The target is the flagellar protein FliT from Paucidesulfovibrio.

Target sequence: MSSALELLEQATCTAQEEMRLLREGDLDGAAELARRREFLVAESWRLRDESVEKRMLEALQRLQDLHQGIVGEARRQREDVRQELQQLQGKRKRSVAYGSQRRHPGAGMPRFVNRMG

Starting nanobody, numbered sequentially along the chain: QVQLVESGGGLVQAGGSLRLSCAASGFTAGSYTLYWYRQAPGKEREWVAAISSGGDNIRYADSVKGRFTISRDNAKNTVYLQMNSLKPEDTAVYYCNVIILNLGIFISEYWGQGTQVTVSA

Every structure and binding outcome here comes from prediction, and none has been measured.

## Arg59Lys, Leu101Ile and Gly104Asn

The starting nanobody is the template. Its CDR2 residue Arg59 packs on target Phe39 and forms a salt bridge with Glu43, near the like-charged Arg46. In CDR3, Leu101 grazes target Val41 and Gly104 grazes Gln64. Do Arg59Lys, Leu101Ile and Gly104Asn together disrupt association?

No, predicted association is about the same, and the template stays. The pose shifts and Ile101 packs on Val41. Lys59 keeps arginine's contacts, probably because it is also long and positive.

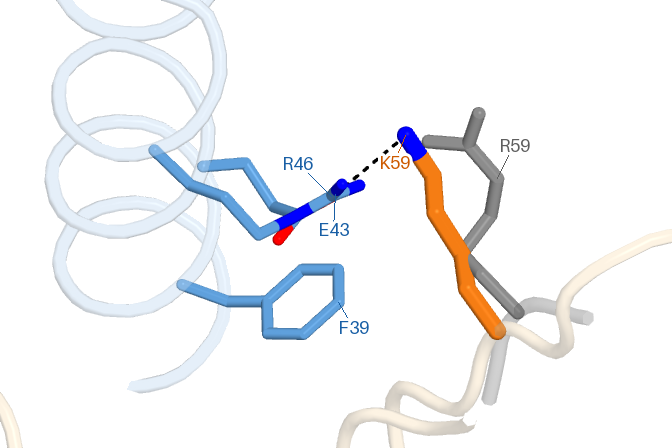
Arg59Lys beside target Phe39, Glu43 and Arg46, with the old side chain gray, the new one orange and target residues blue. In every panel, a dashed line is a polar contact in that particular model; the discussion ignores those that don't recur across predictions.

## Thr33Tyr, Tyr35Trp and Gly104Ile

In CDR1, Thr33 hydrogen-bonds to target Glu38 and packs on Phe39 and Ala42. Binder Tyr35 packs on target Ala42, Glu43 and Arg46, hydrogen-bonding to the backbone of the first two and to Glu43's side chain. Gly104 skims Gln64. Are Thr33Tyr, Tyr35Trp and Gly104Ile likely to strengthen binding?

No, they probably weaken it greatly. No reliable pose emerges. Larger rings may crowd the target helix, though no single edit can be blamed.

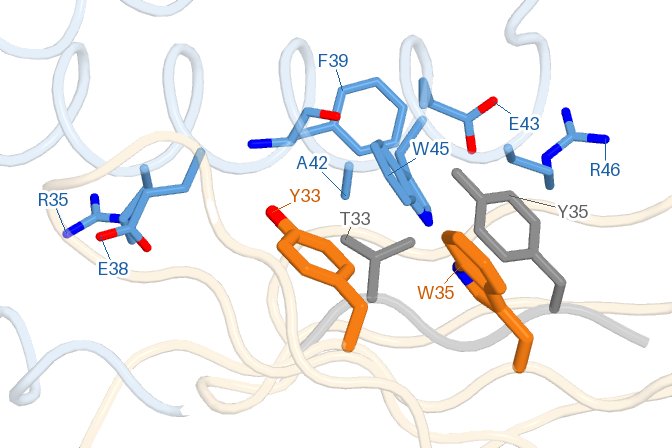
Tyr35Trp and Thr33Tyr near target Glu38, Phe39, Ala42, Glu43 and Arg46.

## Arg59Trp

I can only afford variants that improve binding. Does Arg59Trp, which replaces the binder's contact with target Phe39 and Glu43, qualify?

It doesn't; predicted binding falls sharply, and the model finds no dependable pose. Tryptophan cannot form the salt bridge, and its rigid ring may fit poorly.

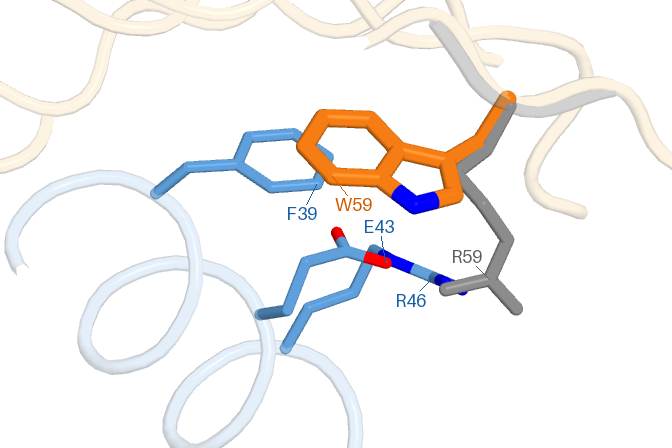
Arg59Trp, laid onto the earlier pose, with target Phe39, Glu43 and Arg46.

## Asp56Ala

Asp56 in CDR2 only brushes target Arg35. Is it true that Asp56Ala would impair recognition?

Not true; predicted recognition stays steady, and the template is unchanged. Ala56 makes no lasting contact, suggesting that the acid contributes little here.

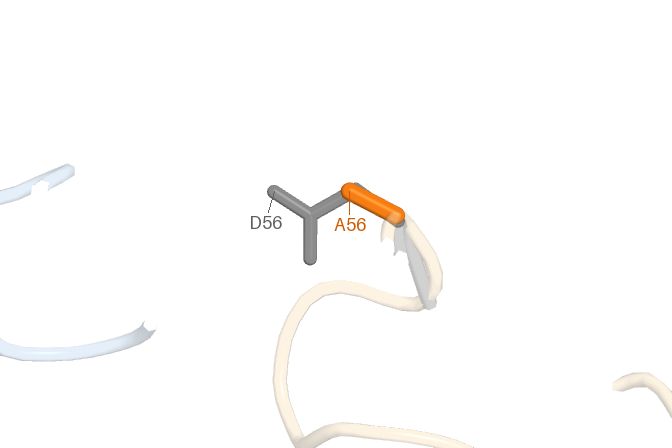
Asp56Ala, with the old binder laid onto the new pose and no target residue close enough to draw.

## Arg59Tyr

Gain, loss or no change from Arg59Tyr, at the binder position that touches target Phe39 and pairs with Glu43?

A large predicted loss. Tyr59 still packs on Phe39, but the salt bridge disappears and the pose moves. With lysine tolerated and both aromatics costly, this position seems to prefer a flexible, positive side chain.

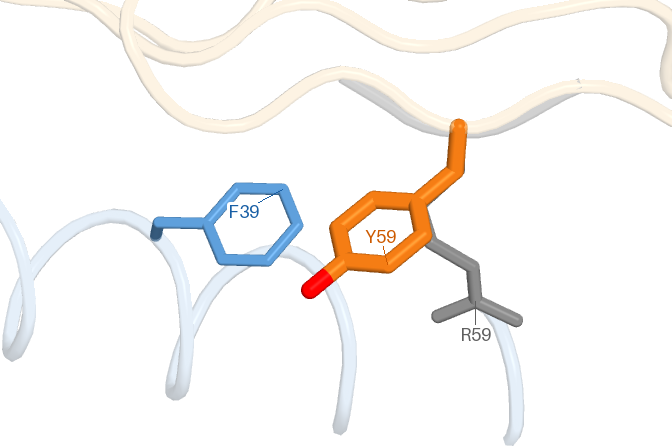
Arg59Tyr by target Phe39, with the old binder laid onto the new pose.

## Tyr35Val, Asn57Phe and Leu103Tyr

Binder Tyr35 hydrogen-bonds to target Ala42 and Glu43, Asn57 in CDR2 rests on Phe39, and Leu103 in CDR3 grazes Gln64. Do Tyr35Val, Asn57Phe and Leu103Tyr disrupt association?

Yes, predicted association is severely disrupted. In a shifted pose, Phe57 packs on target Arg35, Arg36 and Phe39, and Tyr103 skims Gln64 and His67. Val35 merely brushes Arg46, so losing the tyrosine's hydrogen bonds is a plausible cause, though it is not isolated.

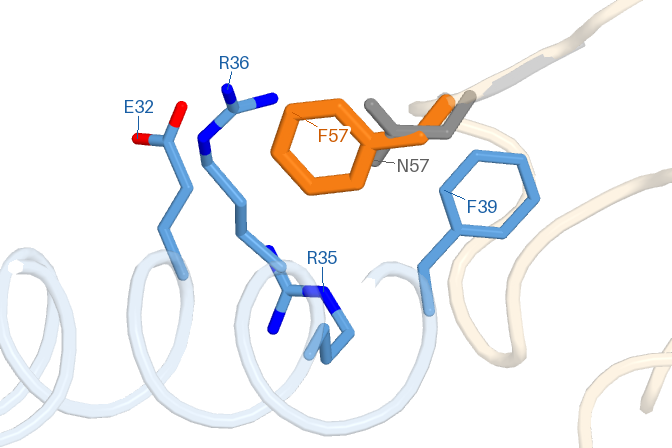
Asn57Phe with target Glu32, Arg35, Arg36 and Phe39.

## Asp56Trp

Is Asp56Trp, at the CDR2 position that lightly touches target Arg35, likely to strengthen binding?

No, it is probably neutral, so the template stays. The pose shifts, but Trp56 finds no steady partner, which may be why the extra surface adds nothing.

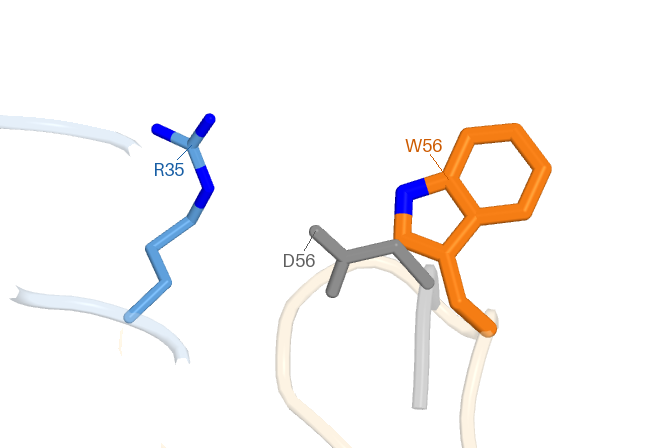
Asp56Trp near target Arg35.

## Leu103Asn

Binder Leu103 makes only glancing contact with target Gln64. On a budget reserved for improvements, does Leu103Asn qualify?

It doesn't; predicted binding is flat. Asn103 hydrogen-bonds to Gln64 through its backbone, and binder Ala50, Ile99 and Leu101 gain packing. However, Thr33 loses its bond to target Glu38 and Ile99 leaves Trp45, so the changes may cancel.

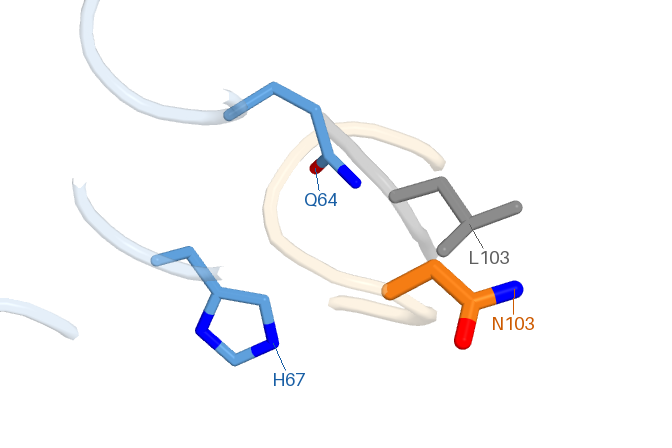
Leu103Asn with target Gln64 and His67.

## Leu103Gly, Ile105Val and Ile107Pro

In CDR3, Leu103 grazes target Gln64, Ile105 grazes Gln61, and Ile107 packs on Trp45. Is it true that Leu103Gly, Ile105Val and Ile107Pro would impair recognition?

Not true; predicted recognition improves, and this variant becomes the template. Gly103's backbone hydrogen-bonds to target His67. Val105 packs on Leu60, Leu63, Gln64 and His67, with a backbone bond to Gln64, while Pro107 stays on Trp45. Binder Ile99, Leu101 and Phe106 gain packing, though Thr33 loses its bond to Glu38.

Glycine's freedom and proline's rigidity may help the loop settle against this helix, but the credit belongs to the edits as a set.

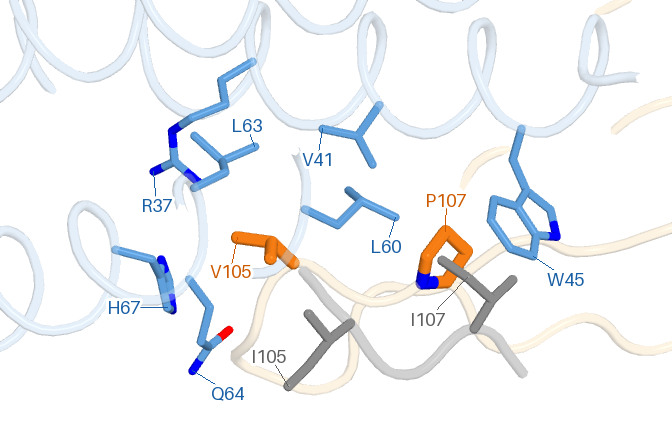
Ile105Val and Ile107Pro with target Trp45, Leu60, Leu63, Gln64 and His67, the old binder laid onto the new pose.

## Asp56Trp with the reshaped CDR3

In this template, binder Asp56 still just brushes target Arg35. Gain, loss or no change from Asp56Trp now?

A predicted loss. Trp56 again has no stable contact, so the contacts don't explain why an edit that was neutral on the previous template is costly on this one.

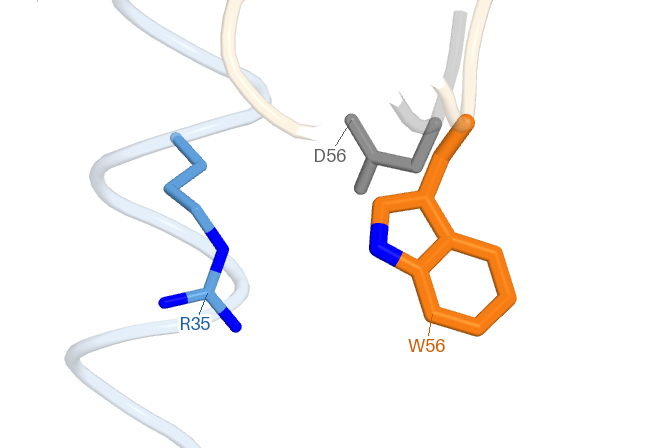
Asp56Trp beside target Arg35.

## Tyr32Trp, Gly104Asn and Pro107Ser

Tyr32 in CDR1 has no steady contact, Gly104 skims target Gln64 and His67, and Pro107 lies on Trp45. Do Tyr32Trp, Gly104Asn and Pro107Ser disrupt association?

Yes, the predicted disruption is large. Trp32 gains no partner, while Asn104 hydrogen-bonds to target Arg37 and Leu63's backbone and packs on Val41 and Leu63. Ser107 leaves Trp45, which binder Phe106 now touches. Gly103 and Val105 both lose His67, and Val105 loses Leu63 too. The loop seems to rearrange unfavorably, with no one edit singled out.

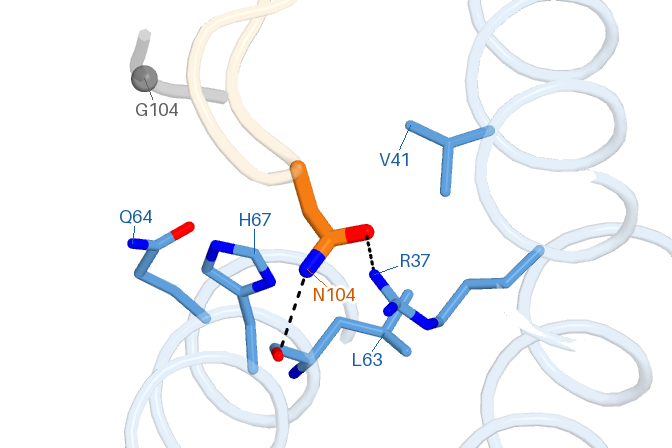
Gly104Asn with target Arg37, Val41, Leu63, Gln64 and His67, the old binder laid onto the new pose.

## Leu34Met

Leu34 in CDR1 has no steady contact with the target. Is Leu34Met likely to strengthen binding?

Yes, likely, and this variant becomes the template. Met34 makes no steady contact either, but neighboring Thr33 now hydrogen-bonds to target Glu38 through both side chain and backbone. This position usually faces a nanobody's core, so methionine may help by adjusting how CDR1 sits.

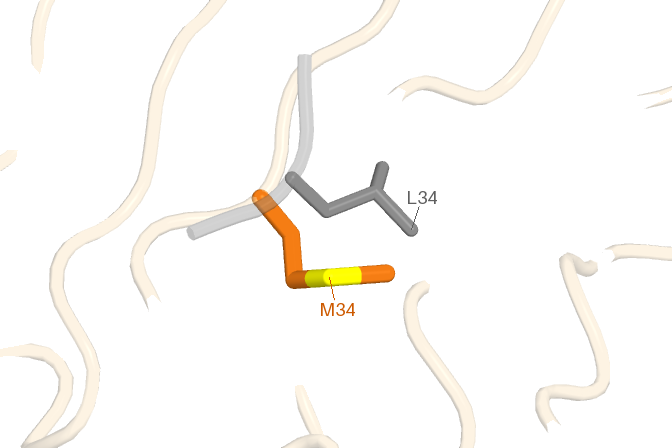
Leu34Met, with no target residue close enough to draw.

## Asn57Glu

Binder Asn57 packs on target Phe39. If I pay only for better binding, does Asn57Glu qualify?

It doesn't; predicted binding is level. Glu57 keeps Phe39 and adds a salt bridge with target Arg36. That pair may be too exposed to water to contribute much.

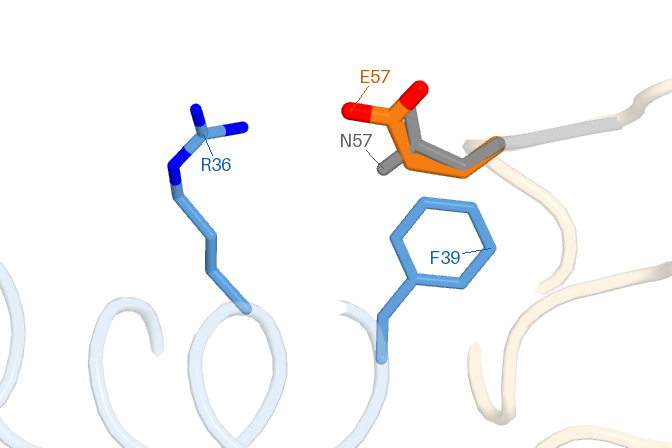
Asn57Glu with target Arg36 and Phe39.

## Ser31Lys, Tyr35Lys and Asn57Trp

Ser31 in CDR1 grazes target Glu38, binder Tyr35 bonds to Ala42 and Glu43 and packs on Arg46, and Asn57 touches Phe39. Is it true that Ser31Lys, Tyr35Lys and Asn57Trp would impair recognition?

True, predicted recognition is badly impaired. Lys31 still only grazes Glu38. Lys35 keeps a bond to Ala42's backbone and pairs with Glu43, but brings positive charge against Arg46. Trp57 packs on Arg36 and Phe39, while binder Arg59 loses Phe39. Repulsion, the missing tyrosine ring or crowding could each contribute.

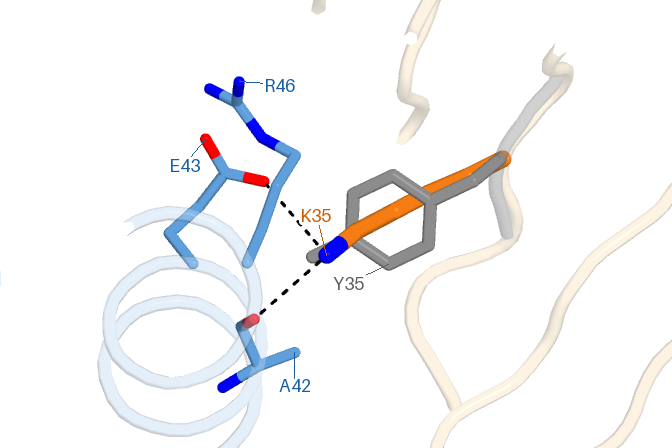
Tyr35Lys with target Ala42, Glu43 and Arg46.

## Gly104Val

Binder Gly104 now skims target Arg37 and His67. Gain, loss or no change from Gly104Val?

No predicted change, and the template stays. The pose shifts and Val104 just brushes Gln64. Binder Phe106 gains target Leu57 as Val105 loses Gln64, perhaps an even trade.

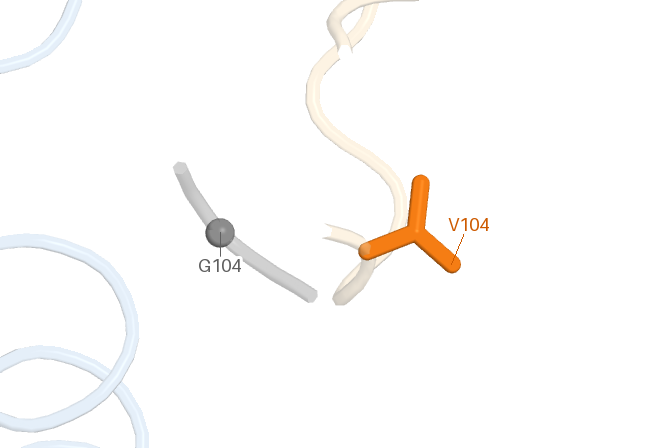
Gly104Val, with the old binder laid onto the new pose and no target residue near enough to draw.

## Ala29Ile, Asn57Glu and Asn102Thr

Ala29 in CDR1 and Asn102 in CDR3 have no steady contacts, while Asn57 rests on target Phe39. Do Ala29Ile, Asn57Glu and Asn102Thr disrupt association?

No, predicted association is essentially unaffected, so none is kept. Ile29 and Thr102 find no partners, and Gly103 gains a backbone bond to target Gln64. Glu57 packs on Phe39 without the Arg36 salt bridge, suggesting that pairing is dispensable.

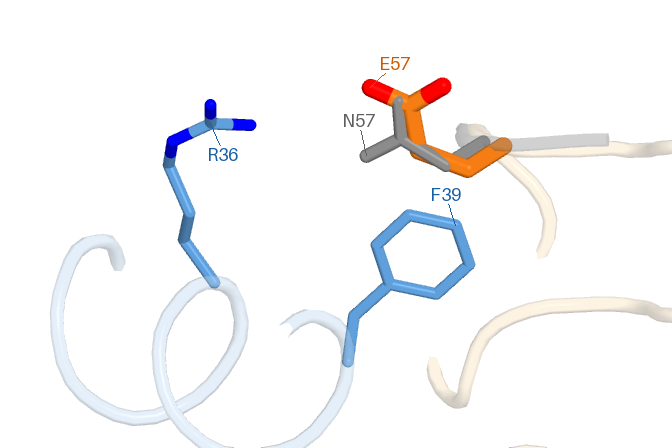
Asn57Glu near target Arg36 and Phe39.

## Asn57His, Gly103Ala and Gly104Ser

Binder Asn57 touches target Phe39, Gly103 bonds through its backbone to His67, and Gly104 grazes Arg37 and His67. Are Asn57His, Gly103Ala and Gly104Ser likely to strengthen binding?

No, they are probably neutral, and the template stands. His57 keeps Phe39, while Ala103 and Ser104 only skim Gln64 in a shifted pose. Binder Phe106 again gains Leu57 as Val105 loses Gln64. The His67 bond appears not to be essential.

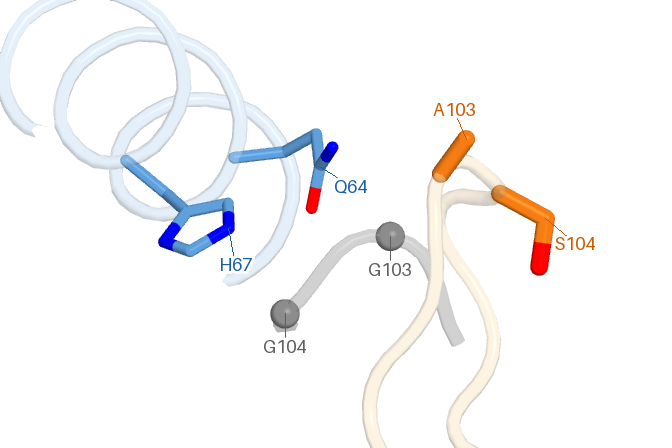
Gly103Ala and Gly104Ser with target Gln64 and His67.

## Val105Ile

Binder Val105 packs on target Leu60, Leu63, Gln64 and His67. Does Val105Ile, restoring the starting residue, qualify for my improvements-only budget?

It doesn't; predicted binding holds level. The pose shifts, Ile105 packs on Gln61, and binder Phe106 reaches Leu57. The loop seems able to seat either branched side chain, so valine alone is unlikely to explain the earlier CDR3 gain.

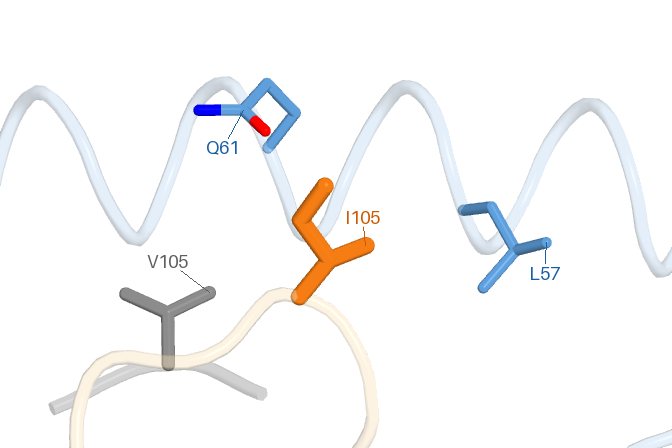
Val105Ile with target Leu57 and Gln61, the old binder laid onto the new pose.

## Tyr35Ile

Binder Tyr35 hydrogen-bonds to target Ala42 and Glu43 and packs on Ala42 and Arg46. Is it true that Tyr35Ile would impair recognition?

True, and the predicted loss is large. Ile35 keeps only the packing on Arg46. This lone edit suggests that tyrosine's reach and hydroxyl matter, consistent with the losses in every other variant that replaces it.

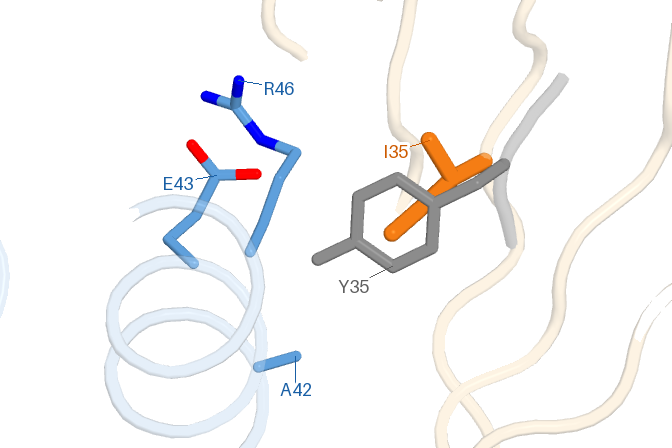
Tyr35Ile with target Ala42, Glu43 and Arg46.

## What does FliT want from a binder?

The best design carries Leu34Met, Leu103Gly, Ile105Val and Ile107Pro. It has a confidently modelled interface and is predicted to bind far better than the starting nanobody.

Its sequence: QVQLVESGGGLVQAGGSLRLSCAASGFTAGSYTMYWYRQAPGKEREWVAAISSGGDNIRYADSVKGRFTISRDNAKNTVYLQMNSLKPEDTAVYYCNVIILNGGVFPSEYWGQGTQVTVSA

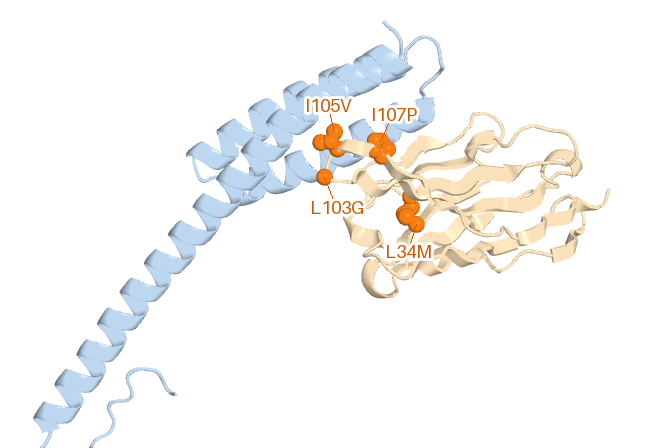
The final complex, with the target pale blue, the binder pale orange and side chains that differ from the start as orange spheres.

Along the target helix from Glu38 to Arg46, the predictions favor tyrosine at binder position 35, bonding to Ala42 and Glu43. They also favor Thr33 bonding to Glu38, apparently helped by Met34. Binder Ser52, Asn57 and Arg59 gather on target Phe39, and framework Trp47 meets Arg46. Position 57 accepts several polar residues. Position 59 appears to need arginine or lysine, although the final model shows its packing without the Glu43 salt bridge.

In CDR3, the predictions favor a largely nonpolar surface. Ile99 and Pro107 cover target Trp45, Leu101 meets Glu38 and Val41, and Val105 and Phe106 lie against Leu60 and Gln64. Glu109 adds a salt bridge with target Arg48. Small residues suit positions 103 and 104, and either valine or isoleucine suits 105.

The predictions argue against replacing Tyr35, putting aromatics at 59 or placing tryptophan at 56 alongside the reshaped CDR3. More tentatively, they discourage combinations that remove Pro107 and pull the loop off target Trp45, Leu63 and His67.